Mutating a minibinder against a glutaredoxin-related protein

The target is a glutaredoxin-related protein from Pseudomonadota.

Target sequence: MSKPVLFFANLCPDTAPFVAELARLEVDYESVEIMSSMANFKRFLTLRDQHPAFEQAKGNGYIGIPALLWADEQVVLDIHQLKDIFG

Starting minibinder: QKFLFNFKYENLTEEQRKEALDFLEKRKDHGHNLDAFFFIAAIILYGYKKISSEEKKKLKKIAEKALENAPEELKSFYKEQLDEIDSLEKQ

This is the structural model for those sequences.
């Protein structure tokens, strides 16, 4: 059972509510802050360049964070989907 | 600027690199702007070896300005960007 991975940036205003919802749902996850190292950034950009979940964010002019990678291949960008998955 | 986020950075065209560098050159909020940070980091990782000497100088100056202006908690990351540039220049 792989642990979910949260890609986020502290400068992103959407981070706090996303993290609060994960905490409310008692989800245990790995934190990957994309601004804290070039390795973290590359890990995120590799996912972003290939995963179809990012297509809408790209088209709308967003980086696509916070993003939760779970069950090895599923990516959630919409905070409102978290309760349906983990609730 | 919204068009810039639709780039596939693995396969940037020359025009896309120029657009991203023009966007970065016009900004006054380096060190504090997430979009600018994103483009600096992406160009370092995927574009640095493909851009001209003059564009490399511009990018390095932008990264230095970001380090100077960054909040303390982010300075180590901007130092890492400059270290990556230096590493790429040795190749």
């Amino acid at each position: 059972m792989s642990k979910p991975v949260l890609f986020f940036a502290n400068l992103c205003p959407d981070t706090a509510p996303f993290v609060a919802e994960l905490a409310r749902l008692e989800v245990d996850y790995e934190s990957v802050e994309i601004m804290s190292s070039m390795a973290n950034f590359k890990r995120f950009l590799t996912l972003r360049d290939q995963h179809p979940a990012f297509e809408q964010a790209k088209g709308n002019g967003y980086i696509g964070i916070p993003a939760l990678l779970w069950a090895d291949e599923q990516v959630v960008l919409d905070i409102h989907q978290l309760k349906d998955i983990f609730g | 600027q919204k068009f810039l986020f639709n780039f596939k950075y693995e396969n940037l065209t020359e025009e896309q690199r120029k657009e991203a560098l023009d966007f970065l050159e016009k900004r006054k909020d380096h060190g504090h702007n997430l979009d600018a940070f994103f483009f600096i980091a992406a160009i370092i990782l995927y574009g640095y070896k493909k851009i001209s000497s003059e564009e490399k100088k511009k990018l390095k100056k932008i990264a230095e300005k970001a380090l100077e202006n960054a909040p303390e908690e982010l300075k180590s990351f901007y130092k890492e960007q400059l270290d990556e540039i230096d590493s790429l220049e040795k190749q």

However plausible they look, all the structures and binding effects here are predictions, not measurements.

Q: What does N6L/F37K do to the starting design?

A: It is computed to be strongly unfavorable, with no reliable bound structure. Binder N6, in a loop, lies against target K58, while F37 in helix 2 rests on target M35 and F41. Lysine brings charge to that greasy patch, a plausible cost, though the two mutations cannot be separated.

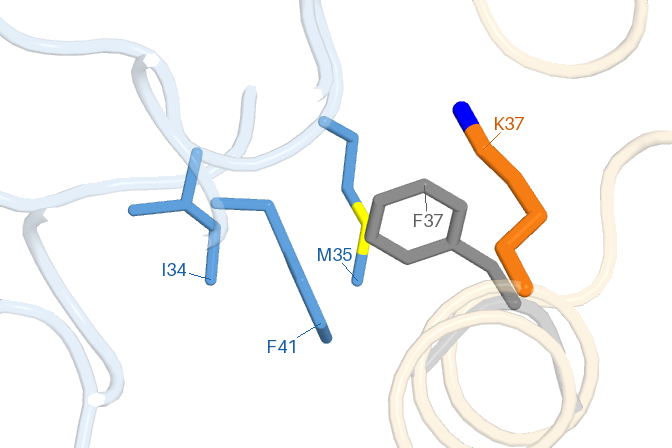
F37K beside target I34, M35 and F41, with the old side chain gray, the new one orange and target residues blue. Only one of the repeated predictions is pictured each time, with dashes for its possible hydrogen bonds; the discussion ignores those that don't recur across predictions.

Q: How does F7D/E10S/L45V fare?

A: This candidate is also computed to be very unfavorable, and its placement is uncertain. Binder F7 only grazes target R48 and D49, and E10S removes a like charge near D49. L45V may outweigh any relief: valine is shorter and less suited to a helix than the leucine that reaches target M38, F41 and K42.

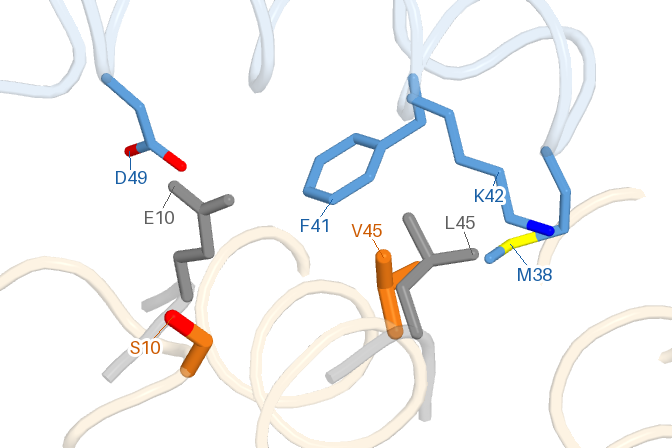
L45V and E10S with target M38, F41, K42 and D49.

Q: What about A42R/F77H?

A: The pair is computed to be highly unfavorable and yields no dependable complex. Binder A42 sits against target F41, where a long, charged arginine may not fit. In helix 4, F77 covers target M35 and S36, and histidine offers a smaller, more polar ring.

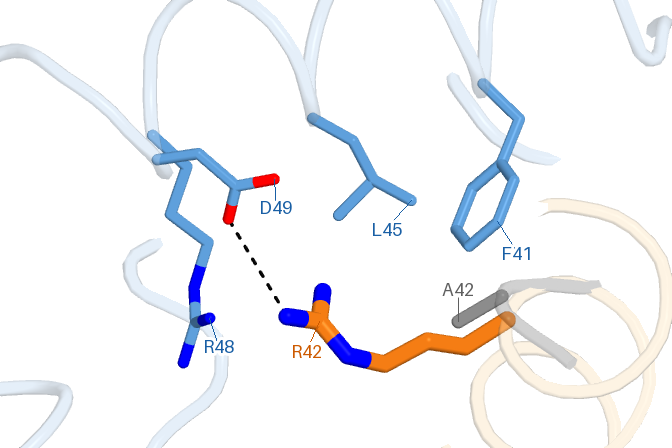
A42R near target F41, L45, R48 and D49.

Q: What happens with Y46Q/F77L/Q81L?

A: The effect is computed to be unfavorable by a wide margin, leaving the binding mode unresolved. The binder gives up the Y46 ring on target L45 and the F77 ring on target M35 and S36. Binder Q81 only brushes target M38, so leucine there may offer little in return.

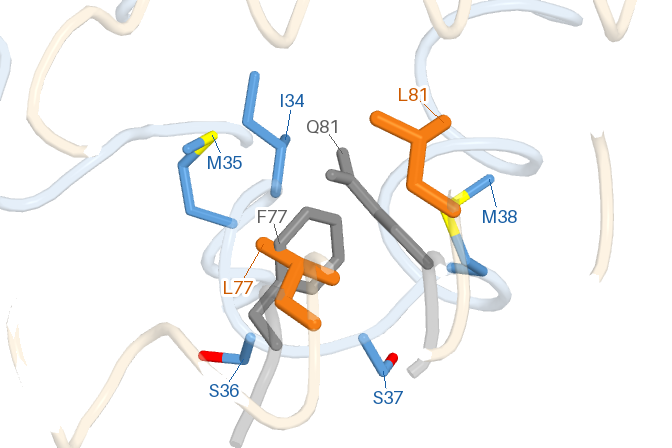
F77L and Q81L alongside target M35, S36, S37 and M38.

Q: How does L12P/Y46K compare?

A: It is computed to be strongly unfavorable, with no trustworthy docking. Binder L12 has no lasting target contact, but proline could distort its loop. Y46K also swaps the ring lying on target L45 for a flexible, charged chain.

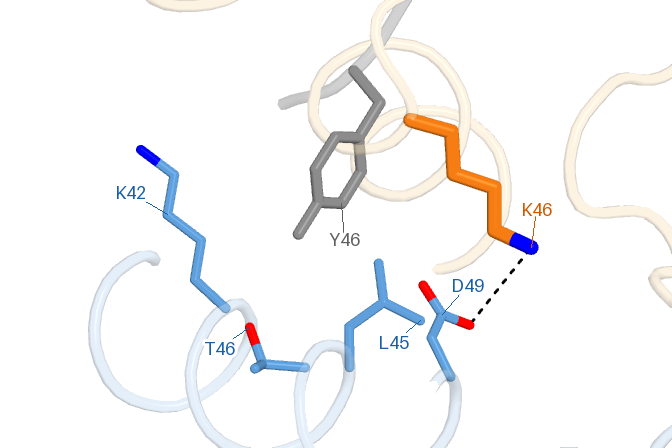
Y46K with target K42, L45, T46 and D49.

Q: What comes of F5H/D35S?

A: These mutations are computed to be very unfavorable, and no clear complex emerges. Binder F5 lies against target G61, Y62 and I63 and has a backbone hydrogen bond with target R48. Histidine could keep that bond but may suit the nonpolar contacts less well. Binder D35 merely skims target I63.

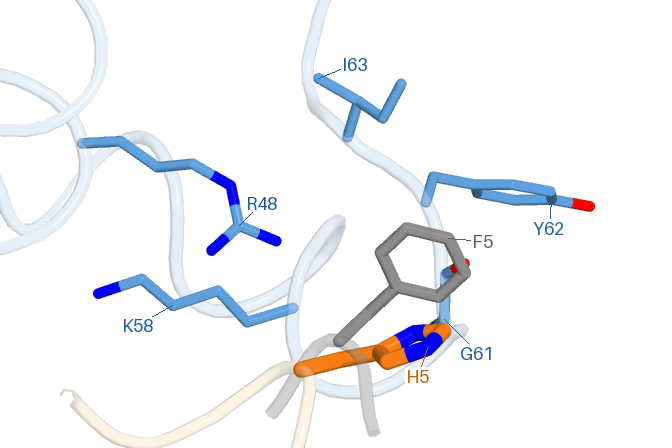
F5H among target R48, K58, G61, Y62 and I63.

Q: And E10S/F37K/K58R?

A: This set is computed to be highly unfavorable, again without a reliable placement. Binder K58, in helix 3, makes no sustained target contact, and E10S should ease repulsion from target D49. Suspicion falls on F37K, which again removes the ring from target M35 and F41.

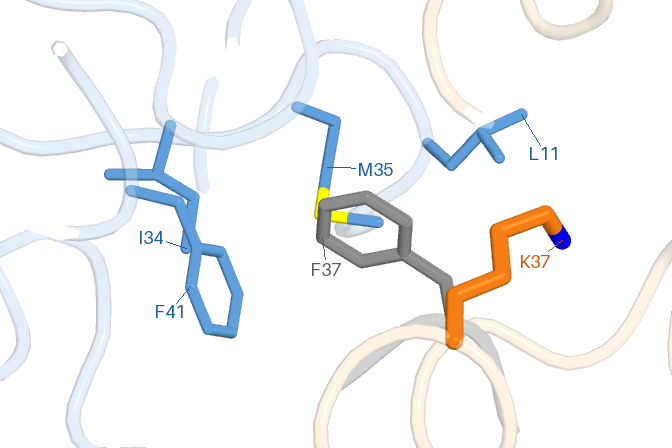
F37K with target L11, I34, M35 and F41.

Q: What does N6L/H30D/Q81V do?

A: The combination is computed to be favorable and becomes the running best. Binder L6 meets target K58 as asparagine did, D30 has no regular contact, and V81 still just grazes target M38.

The contact changes lie elsewhere. Binder F38 gains target I34, A42 gains target L45, and E73 gains target L11. Meanwhile binder F5 leaves target Y62 and I63, and Y9 leaves target L45. The binder may have settled more snugly on its helices, but no single mutation can take the credit.

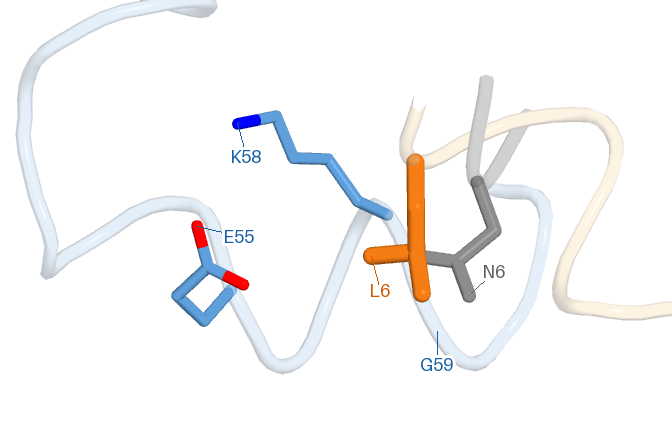
N6L near target E55, K58 and G59.

Q: How does L34A/F39I/A42F fare on this new running best?

A: It is computed to be strongly unfavorable, and the bound arrangement becomes uncertain. Binder L34 in helix 2 nestles among target A9, L11, C12, M35 and I63, a site alanine would leave underfilled. F39I removes a ring from target G61 and I63, while A42F may crowd target L45.

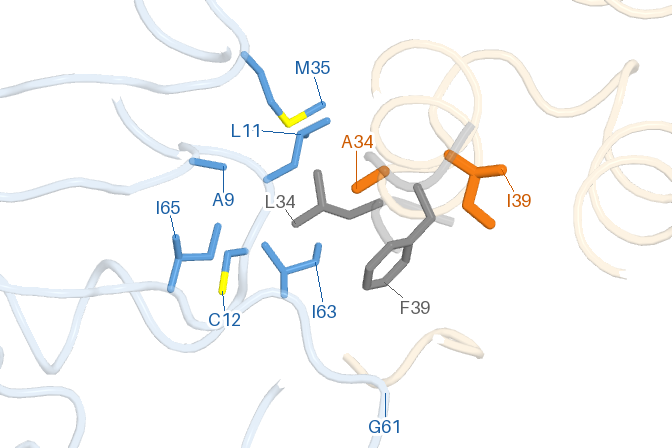
L34A and F39I with target A9, L11, C12, M35, G61 and I63.

Q: What about L34A/L74A?

A: Together they are computed to be very unfavorable, with no dependable complex. Both binder leucines touch target L11, L74 doing so from helix 4. Trimming both probably strips away much of the nonpolar cover for that target loop.

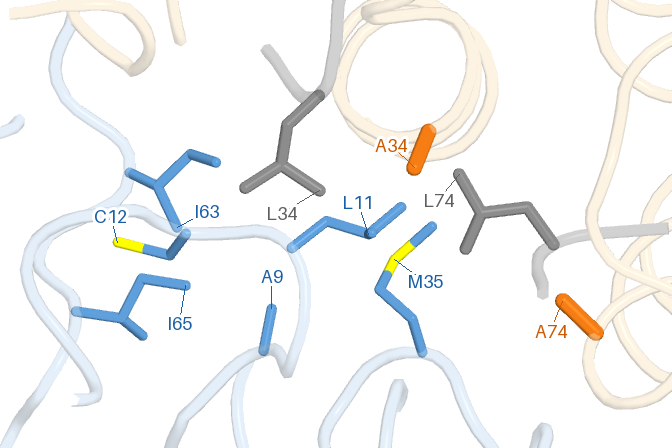
L34A and L74A around target A9, L11, C12, M35 and I63.

Q: What happens with D35Y/F38N/E84R?

A: This candidate is computed to be highly unfavorable and cannot be placed with confidence. Binder F38 is central, touching target I34, M35, F41, F44, L45, R48 and I63, and small, polar asparagine is a poor substitute there. E84R replaces the salt bridge partner of target K42 with a like charge, and D35Y adds bulk near target I63. Any of these could contribute.

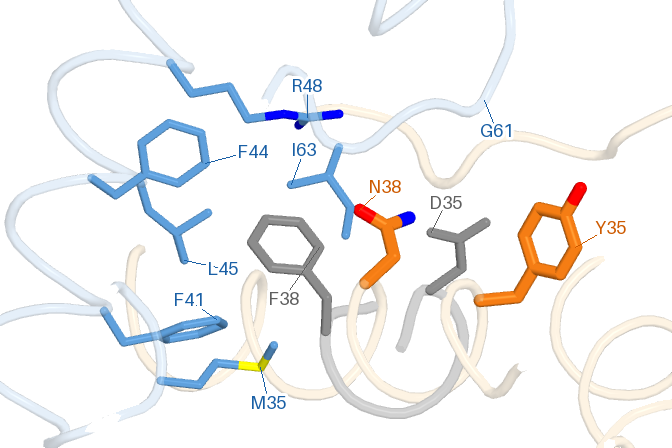
F38N and D35Y laid onto the earlier design's pose, with target M35, F41, F44, L45, R48 and I63.

Q: How does F77H/E84D compare?

A: Though modest in chemistry, it is computed to be strongly unfavorable, with no clear binding mode. In the running best, binder F77 spans target M35, S37, M38 and F41, a largely nonpolar surface that probably suits histidine less well. E84D keeps the charge but may fall short of target K42.

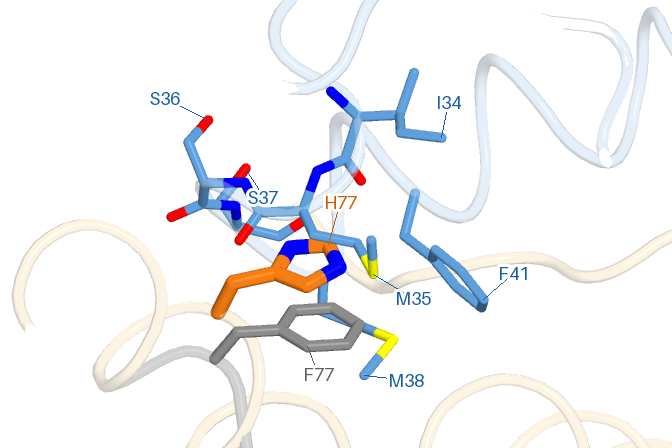
F77H laid onto the earlier design's pose, with target M35, S37, M38 and F41.

Q: What comes of F7D/I51F?

A: The change is computed to be favorable, and both mutations join the running best. Binder F7 had no stable target contact, whereas D7 forms a salt bridge with target K58. Binder loop position 51 stays off the interface with either residue. The new charge pair is the likeliest explanation, though I51F could act through the fold. F7D fared badly alongside E10S/L45V on the starting design, so context seems to matter.

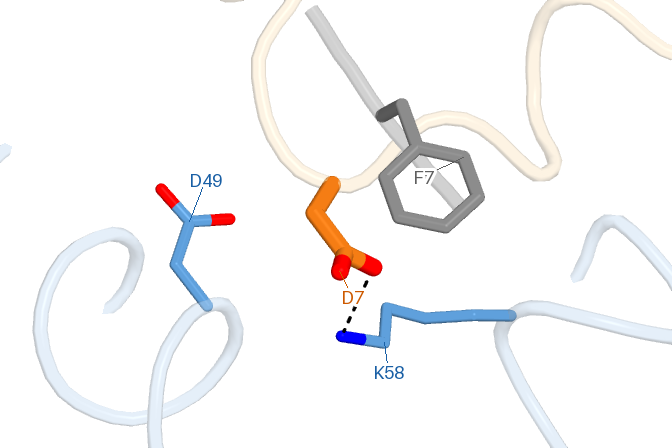
F7D with target D49 and K58.

Q: What does F3E/F37K do?

A: It is computed to be unfavorable. Binder loop position 3 goes from no regular contact to brushing target N60 and G61, and position 37 only grazes target M35 before and after. Binder Y9 gains a hydrogen bond to target R48, but L34 loses target M35, F39 loses target I63, and the E84 salt bridge to target K42 breaks. The cost seems to be indirect.

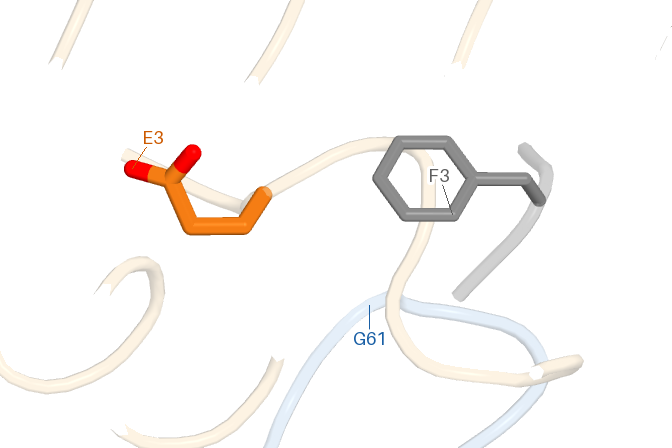
F3E near target G61, with the old binder laid onto the new pose.

Q: And L74F/F77I/E80L?

A: This helix 4 set is computed to be very unfavorable. Binder F74 still touches target L11, but I77 keeps only target M35, losing S37, M38 and F41. L80 shifts to target S36 and S37, giving up glutamate's hydrogen bond to the target M38 backbone.

Binder F37 picks up target M35 and F41, and E84 reaches target M38. However, binder F38, F39 and A42 lose target I34, I63 and L45, respectively. Nonpolar side chains alone apparently cannot replace a fitted ring and a hydrogen bond.

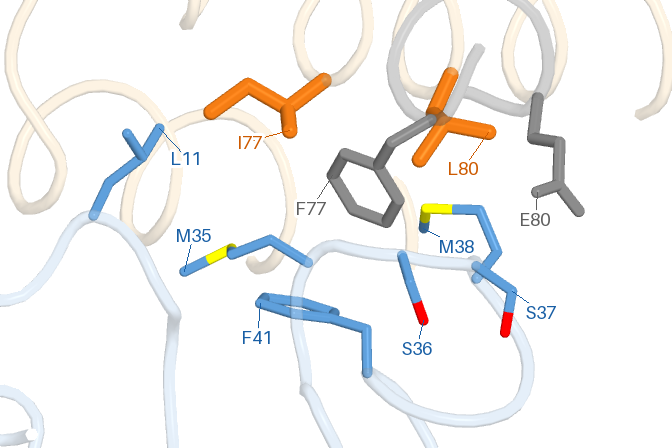
F77I and E80L with target M35, S36, S37, M38 and F41.

Q: How does F37K/I43L fare?

A: The result is computed to be unfavorable. Binder position 37 still only skims target M35, and position 43, also in helix 2, stays off the target. Yet binder F39 loses target I63, A42 loses target L45, and E84 loses its salt bridge to target K42. Every candidate with F37K ranks lower, so the ring may help seat the helices, although the mutation is never tested alone.

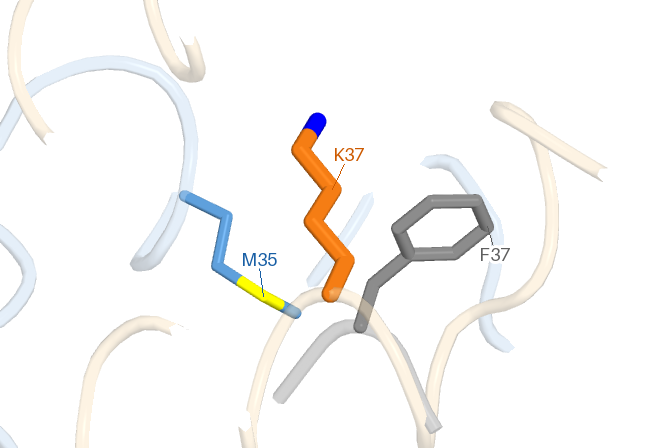
F37K beside target M35.

The best design overall carries N6L/F7D/H30D/I51F/Q81V. It is computed to be far more favorable than the start, with a confidently predicted interface.

Final sequence: QKFLFLDKYENLTEEQRKEALDFLEKRKDDGHNLDAFFFIAAIILYGYKKFSSEEKKKLKKIAEKALENAPEELKSFYKEVLDEIDSLEKQ

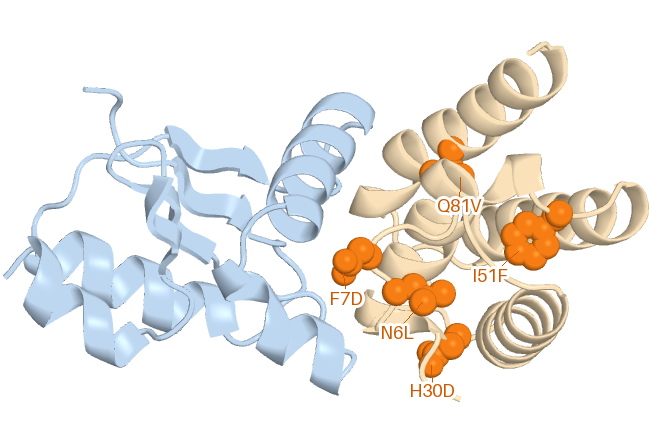
The final complex, with the target pale blue, the binder pale orange and side chains that differ from the start as orange spheres.

For this target, the predictions favor a hydrophobic core supplied by binder helices 2 and 4. Binder L34 and L74 cover the loop around target L11, F38 sits among target I34, F41, F44, L45 and I63, and F77 spans target M35, M38 and F41. Around them, the binder keeps rings at 37, 39 and 46, small alanines at 41 and 42, and leucine at 45 against target F41 and K42.

At the rim, the predictions favor acidic side chains: binder D7 for target K58, E84 for target K42, and E80 for the target M38 backbone. They argue against shrinking the core residues, making the rings polar, enlarging binder A42, or shortening or reversing E84. Because the mutations came in groups, these preferences are inferences rather than isolated effects.